Engineer: The target is an adhesin from Enterobacterales, with this sequence: MTTNNGLVYKSNPKHTPGQIGYHHNAGTEPKNSIELFGNSVASGKKRYALDSNGNVHQFTNTNDGTWHWSGSTGDKSAALSKSDVPSDVKKKLGLPGKWR

The starting minibinder is: SREERHRKLLIDELSSVVDQLKKVKNPDKETLIISVSFNFYDYDVDDSALRRLLGKEVRPGDDAIPVLVKRMKKLKTAEEFIELLEEAVKALQ

Here is the predicted structure of the unmutated complex.
Amino acid sequence: MTTNNGLVYKSNPKHTPGQIGYHHNAGTEPKNSIELFGNSVASGKKRYALDSNGNVHQFTNTNDGTWHWSGSTGDKSAALSKSDVPSDVKKKLGLPGKWR
Amino acid sequence: SREERHRKLLIDELSSVVDQLKKVKNPDKETLIISVSFNFYDYDVDDSALRRLLGKEVRPGDDAIPVLVKRMKKLKTAEEFIELLEEAVKALQ
């Protein structure tokens, strides 16, 4: 699916019950993941978006050129630590450098 | 370490796919290839296991995951996928 940022989004089946590859500990793709991705900022081979609850979401690019949700600071299973969020992303998202 | 934790998660997820394939006669191949390949992209694990698995199919300088995808596209049966994935799990260990 092409999003409003011009990039193609394709969910990882591991987050979808009933699909081959589903894993109960793979984390929960947010219902608004496409909206978050559309407003995401790039850093290297990843993209990041800040949600309304103050959590940062990570998206990963693949060899077919598509992007998918790959974790967040608010997800227990697909955890992204605050210290793993790049400094340039914190600036672009308006987060303090000491955000941990 | 982070790589050790990611390796264990990747092994667990690939093993789960194997278990699911043993229960399904005609899995959707596109979904299966996405599931496997995206998990390799999601985790911060070096590509040495993939290079051992793929052997001469991956040349120096190639990215290993696209080569794995090409190999999976050639497979015809769930049993062929199971065999490949079980070997991938062995190589990751």

Analyst: Every structure and every effect on binding here is computed rather than measured.

Engineer: Can I order the binder with glutamine in place of Thr31, valine in place of Leu32 and glycine in place of Asp42 without losing binding?

Analyst: No, predicted binding drops sharply. In the starting binder, Thr31 and Leu32 rest against target Ile20, while Asp42 hydrogen-bonds to target Asn12 and His68 and forms a salt bridge with Lys14. The variant has no reliable pose, and this round alone cannot separate the three changes.

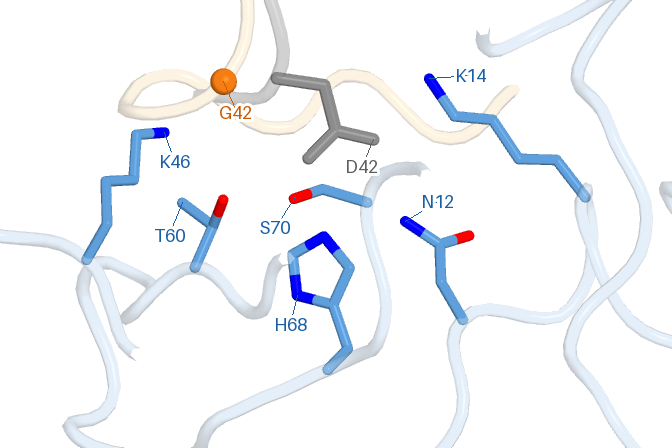
Glycine in place of Asp42 near target Asn12, Lys14 and His68, with the old side chain gray, the new residue orange and target residues blue. Here and below, any dashes link polar atoms that lie close in one sampled model; the text follows the consensus of the predictions, so the two can differ.

Engineer: Would asparagine in place of Asp12 and threonine in place of Asp42 be worth keeping?

Analyst: No, modelled binding declines steeply. Binder Asp12 normally hydrogen-bonds to target His23, and threonine lacks the charge that pairs Asp42 with target Lys14. Either change could matter, but the new complex is too uncertain to tell.

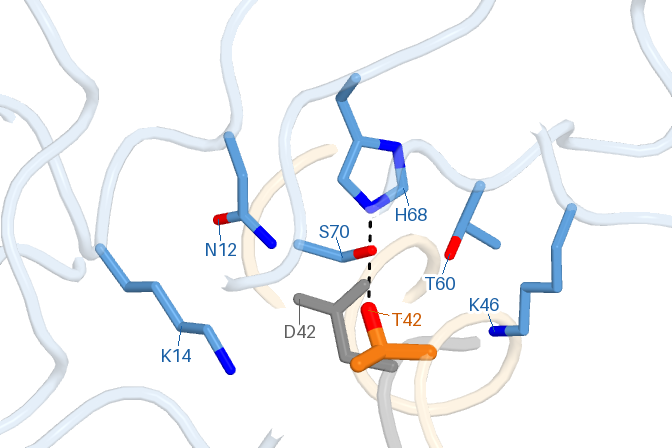
Threonine in place of Asp42, near target Asn12, Lys14 and His68.

Engineer: Does combining threonine in place of Ile34, glycine in place of Asp42 and alanine in place of Pro66 enhance binding?

Analyst: No, it reduces predicted binding. Thr34 keeps isoleucine's contact with target Pro13 and adds a hydrogen bond to target Lys10. However, Gly42 loses the aspartate's interactions, Ala66 lets go of target Asn63, and binder Arg2 loses its salt bridge to target Asp84. The losses apparently outweigh the gain.

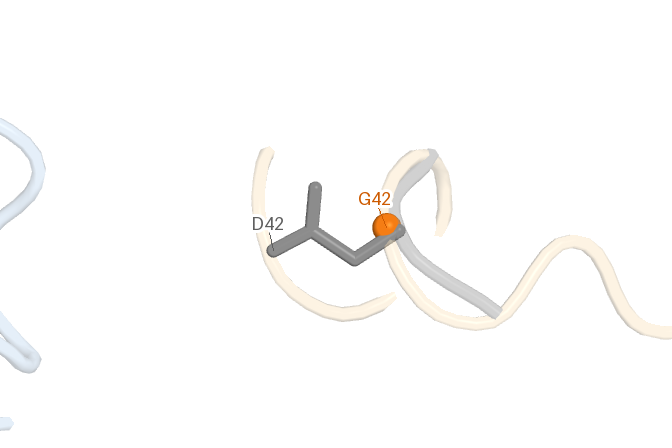
Glycine in place of Asp42, with the old binder laid onto the new pose.

Engineer: Can I safely order tyrosine in place of Asp12, asparagine in place of Glu13 and leucine in place of Tyr41?

Analyst: No, binding is expected to fall greatly, and no dependable pose emerges. The changes remove the acids facing target His23 and Lys14, along with a tyrosine that lies against target Thr62 and hydrogen-bonds to the Asn63 backbone. Their separate costs are unknown.

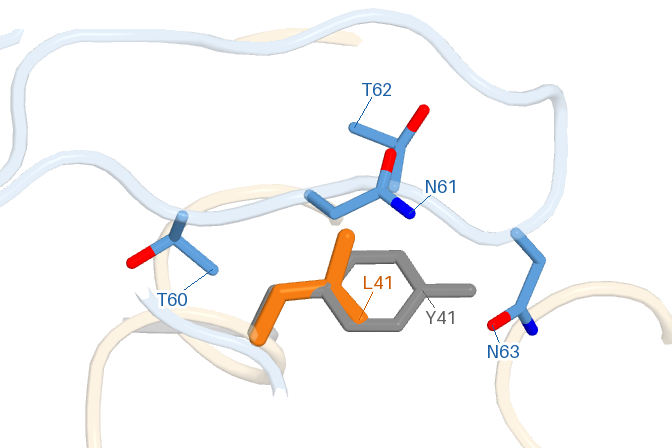
Leucine in place of Tyr41, beside target Thr62 and Asn63.

Engineer: Would serine in place of Asn39 be worth adopting on its own?

Analyst: No, predicted binding declines, so the starting design is still the current lead. Asn39 hydrogen-bonds to target Lys14, whereas serine only grazes Lys14 and nearby Asn12. The shorter side chain seems unable to make the bond in this setting.

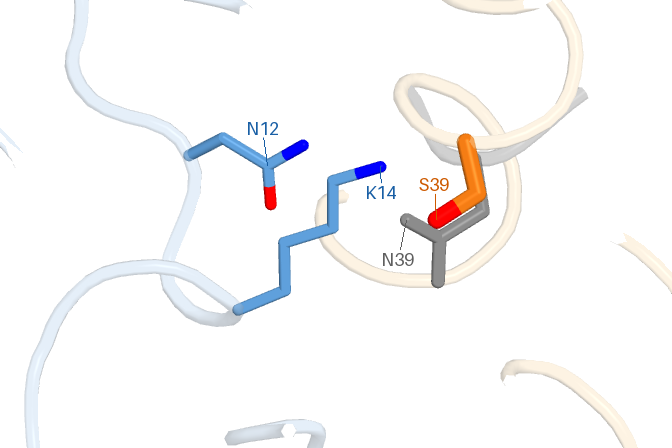
Serine in place of Asn39, beside target Asn12 and Lys14.

Engineer: Does glutamine in place of Thr31 with valine in place of Leu32 enhance binding?

Analyst: Yes, it enhances predicted binding, and this becomes the current lead. Gln31 keeps threonine's contacts with target Pro13 and Ile20, reaches Gln19 and hydrogen-bonds to the Ile20 backbone. The smaller Val32 only brushes Ile20. Glutamine's longer reach is a plausible explanation, though neither change is isolated. The first round differs only by Gly42, which implicates that change in the earlier drop.

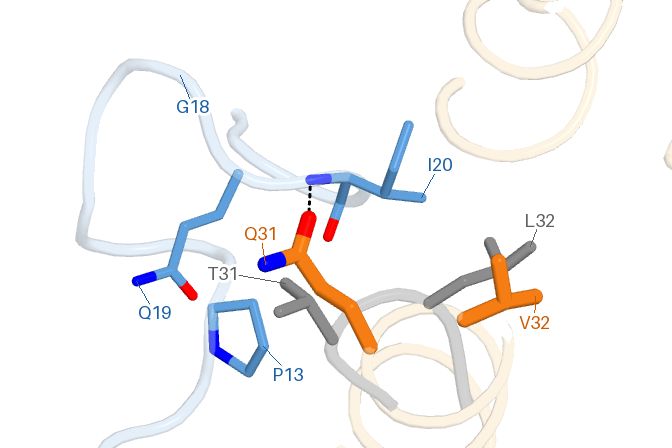
Glutamine in place of Thr31 and valine in place of Leu32, near target Pro13, Gln19 and Ile20.

Engineer: Can I add phenylalanine in place of Asp12, arginine in place of Gln20 and isoleucine in place of Val32 without losing binding?

Analyst: No, predicted binding falls far below the current lead's. Binder Gln20 hydrogen-bonds to the backbone of target Gly21 and Tyr22, and Asp12 to target His23. Bulkier replacements might disrupt those bonds, but there is no trustworthy pose to check.

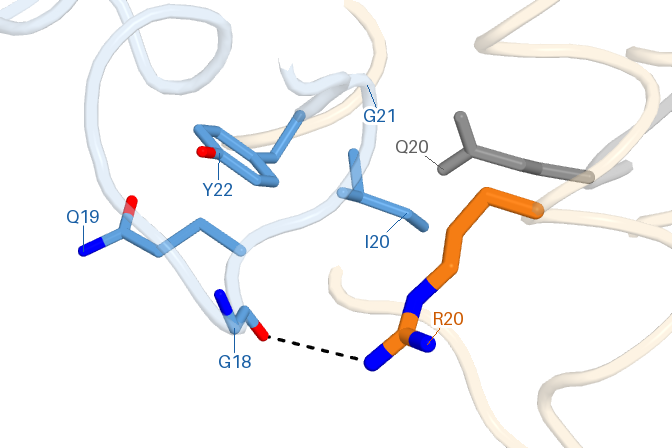
Arginine in place of binder Gln20, near target Gly21 and Tyr22.

Engineer: Would phenylalanine in place of Pro27 and glutamate in place of Gln31 be worth keeping?

Analyst: No, computed binding declines sharply, and the binder's placement becomes uncertain. Glutamate's side chain cannot donate glutamine's hydrogen bond to the backbone of target Ile20. Pro27 has no lasting target contact, but may help shape its own loop.

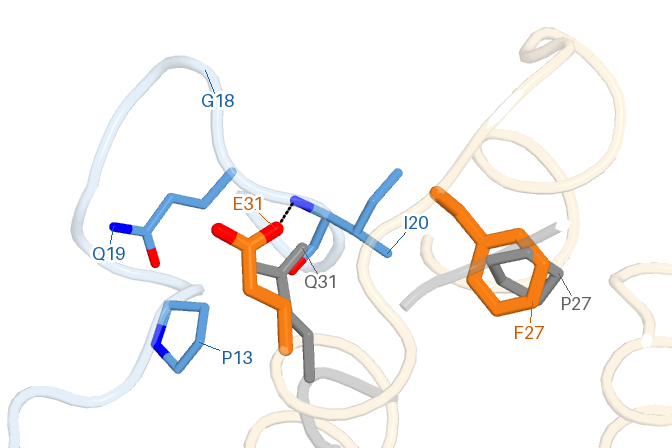
Glutamate in place of Gln31 and phenylalanine in place of Pro27, with target Pro13, Gln19 and Ile20.

Engineer: Does glutamine in place of Glu30 with alanine in place of Gln31 enhance binding?

Analyst: No, it greatly reduces predicted binding. Position 30 loses a faint contact with target Lys10, while Ala31 only skims target Pro13 and Ile20 and makes no hydrogen bond. Binder Ser35, Asp42 and Tyr43 also lose hydrogen bonds. Alanine may be too short to support this patch, although both changes could contribute.

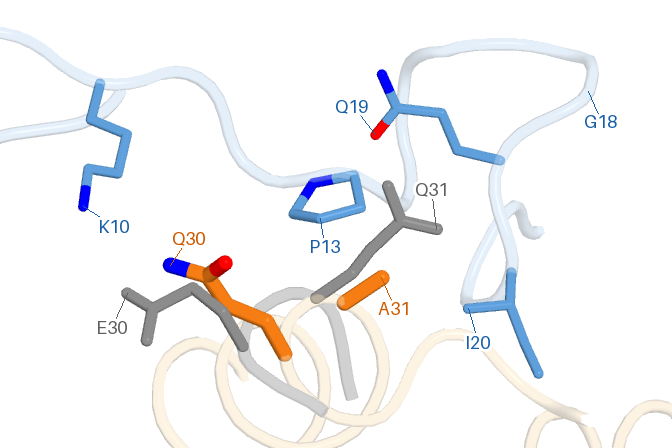
Alanine in place of Gln31 and glutamine in place of Glu30, near target Lys10, Pro13 and Ile20.

Engineer: Can I order glycine in place of Glu13 without worrying about binding?

Analyst: No, binding is expected to drop steeply, and no credible pose remains. Glycine removes the salt bridge to target Lys14 and may also loosen the binder's first helix.

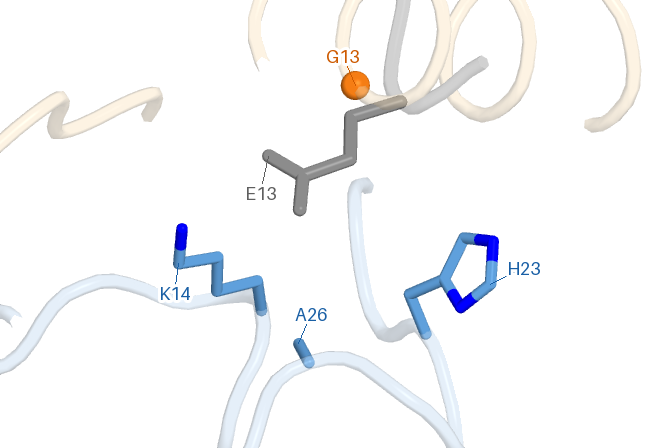
Glycine in place of Glu13, laid onto the earlier pose beside target Lys14, His23 and Ala26.

Engineer: If alanine in place of Ser35 were adopted, would it be worth keeping?

Analyst: Yes, predicted binding improves, and it joins the current lead. Serine's hydrogen bond to the backbone of target Ile20 gives way to light contacts with target Pro13, Ile20 and Gly21. Those contacts alone don't explain the gain. Alanine favors helices and may better suit this fairly nonpolar patch.

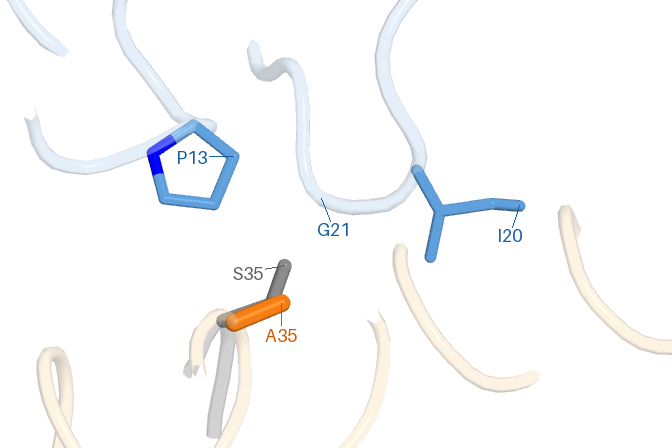
Alanine in place of Ser35, beside target Pro13, Ile20 and Gly21.

Engineer: Does combining lysine in place of His6, glycine in place of Asp42 and alanine in place of Pro66 enhance binding?

Analyst: No, modelled binding is much weaker, with the pose unresolved. In the current lead, His6 has no stable target contact and Pro66 only grazes target Asn63, so the well-connected Asp42 looks like the costliest loss.

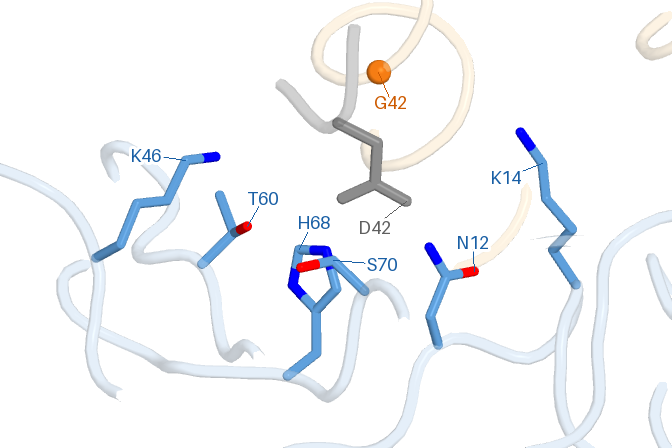
Glycine in place of Asp42, near target Lys14, Lys46 and His68.

Engineer: Can I order glycine in place of Asp42 alone and retain binding?

Analyst: No, predicted binding drops sharply, again without a reliable pose. This isolates the position. The carboxylate probably anchors the second helix by linking target Asn12, Lys14 and His68, and glycine's flexibility may add to the cost.

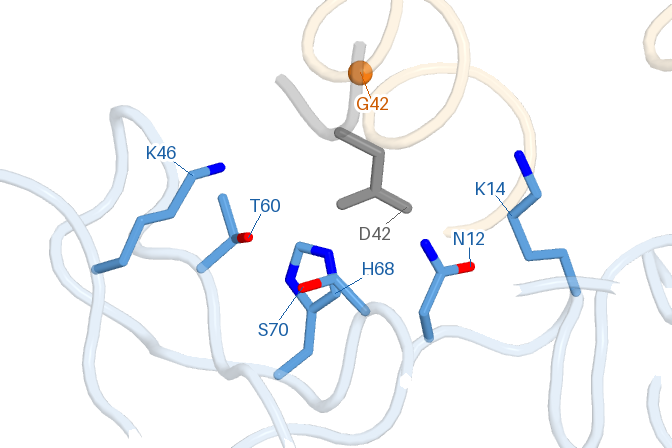
Glycine in place of Asp42, with target Asn12, Lys14 and His68.

Engineer: Would lysine in place of His6, leucine in place of Val17 and serine in place of Asn39 be worth adopting?

Analyst: Yes, computed binding improves, and all three enter the current lead. Leu17 rests against target Ile20, whereas valine only brushes Gly21. Ser39 keeps the hydrogen bond to target Lys14 and nestles against it, and Lys6 just reaches target Asp84. Binder Arg5 gains a salt bridge to Asp84 and a hydrogen bond to the backbone of target Ala78, which binder Leu9 now contacts, though Asp12, Asp42 and Tyr43 of the binder lose hydrogen bonds. Serine alone is unfavorable in the starting design, so either its effect depends on context or its companions outweigh it.

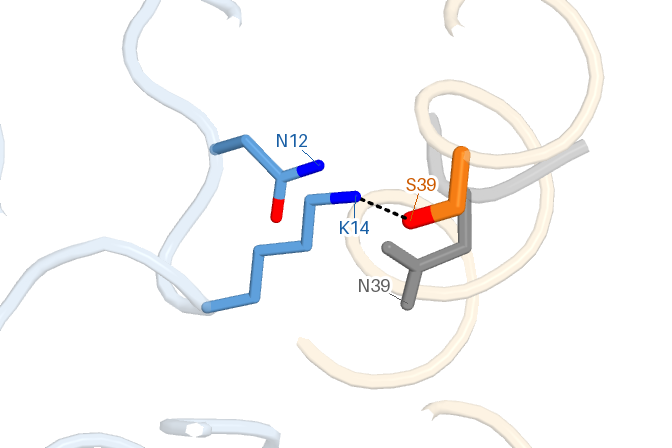
Serine in place of Asn39, near target Asn12 and Lys14.

Engineer: Does histidine in place of Glu13 with tyrosine in place of Phe38 enhance binding?

Analyst: No, it strongly reduces predicted binding. His13 touches target His23 and Ala26 but loses the salt bridge to Lys14. Tyr38 gains hydrogen bonds to target Asp64 and Thr66 while losing contact with Lys10. The missing charge is a plausible cause, consistent with the Gly13 result, but tyrosine is not tested alone.

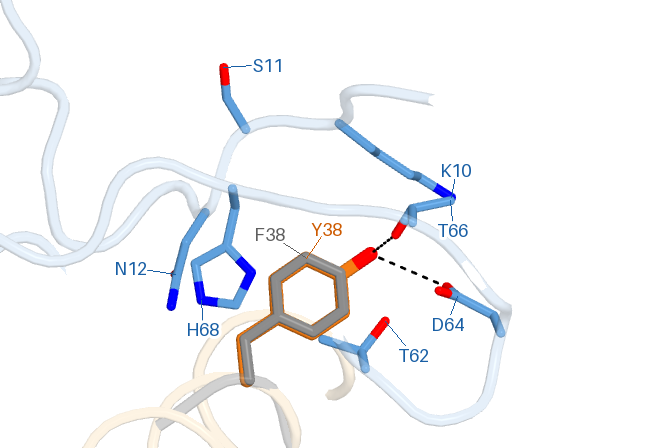
Tyrosine in place of Phe38, among target Lys10, Asp64, Thr66 and His68.

Engineer: Can I order aspartate in place of Ser39 without losing binding?

Analyst: No, binding is expected to fall greatly. Aspartate trades serine's hydrogen bond and packing with target Lys14 for a salt bridge, but binder Arg5 and Leu9 lose their hold on the target's Ala78 and Asp84 patch. With binder Glu13 and Asp42 already paired with Lys14, another acid may crowd the site with negative charge and shift the binder.

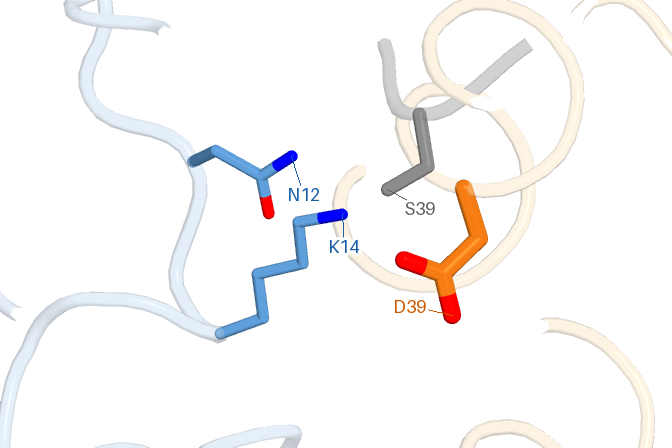
Aspartate in place of Ser39, beside target Asn12 and Lys14.

Engineer: Which design is best overall?

Analyst: The current lead, carrying Lys6, Leu17, Gln31, Val32, Ala35 and Ser39. It is predicted to bind far better than the start, with a confidently modelled interface. Its sequence is: SREERKRKLLIDELSSLVDQLKKVKNPDKEQVIIAVSFSFYDYDVDDSALRRLLGKEVRPGDDAIPVLVKRMKKLKTAEEFIELLEEAVKALQ

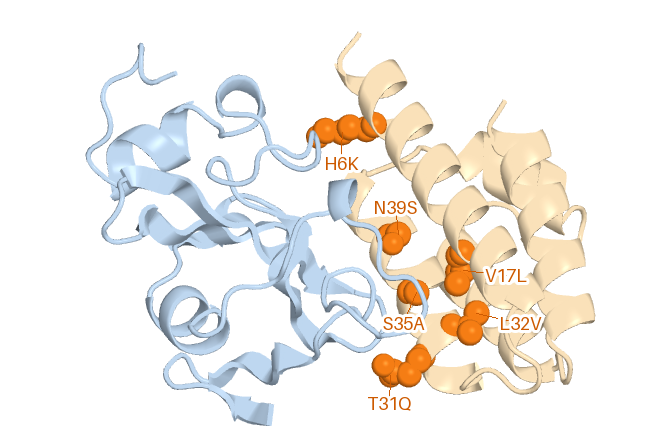
The final complex, with the target pale blue, the binder pale orange and side chains that differ from the start as orange spheres.

Engineer: What does this target want from a binder?

Analyst: The predictions most clearly favor acids at binder positions 13 and 42, both paired with target Lys14, with Asp42 also bonding to target His68. Position 39 suits a neutral hydrogen-bonding side chain, asparagine or serine depending on context.

Around target Pro13 and Ile20, they favor a small alanine at 35 and, as parts of combined changes, a long neutral amide at 31 and aliphatic side chains at 17 and 32. The best model also has aromatic Phe38 and Tyr41 against target Thr62, Gln20 bonding to target backbone, Arg2 and Arg5 paired with target Asp84, and Asp44 with target Lys46, though none of these is tested alone.

The predictions argue against removing the acid at 13 or 42, adding one at 39 and, less certainly, shortening or charging Gln31. They also caution against judging a change by one new hydrogen bond or salt bridge, since the rest of the interface can lose more than that bond provides.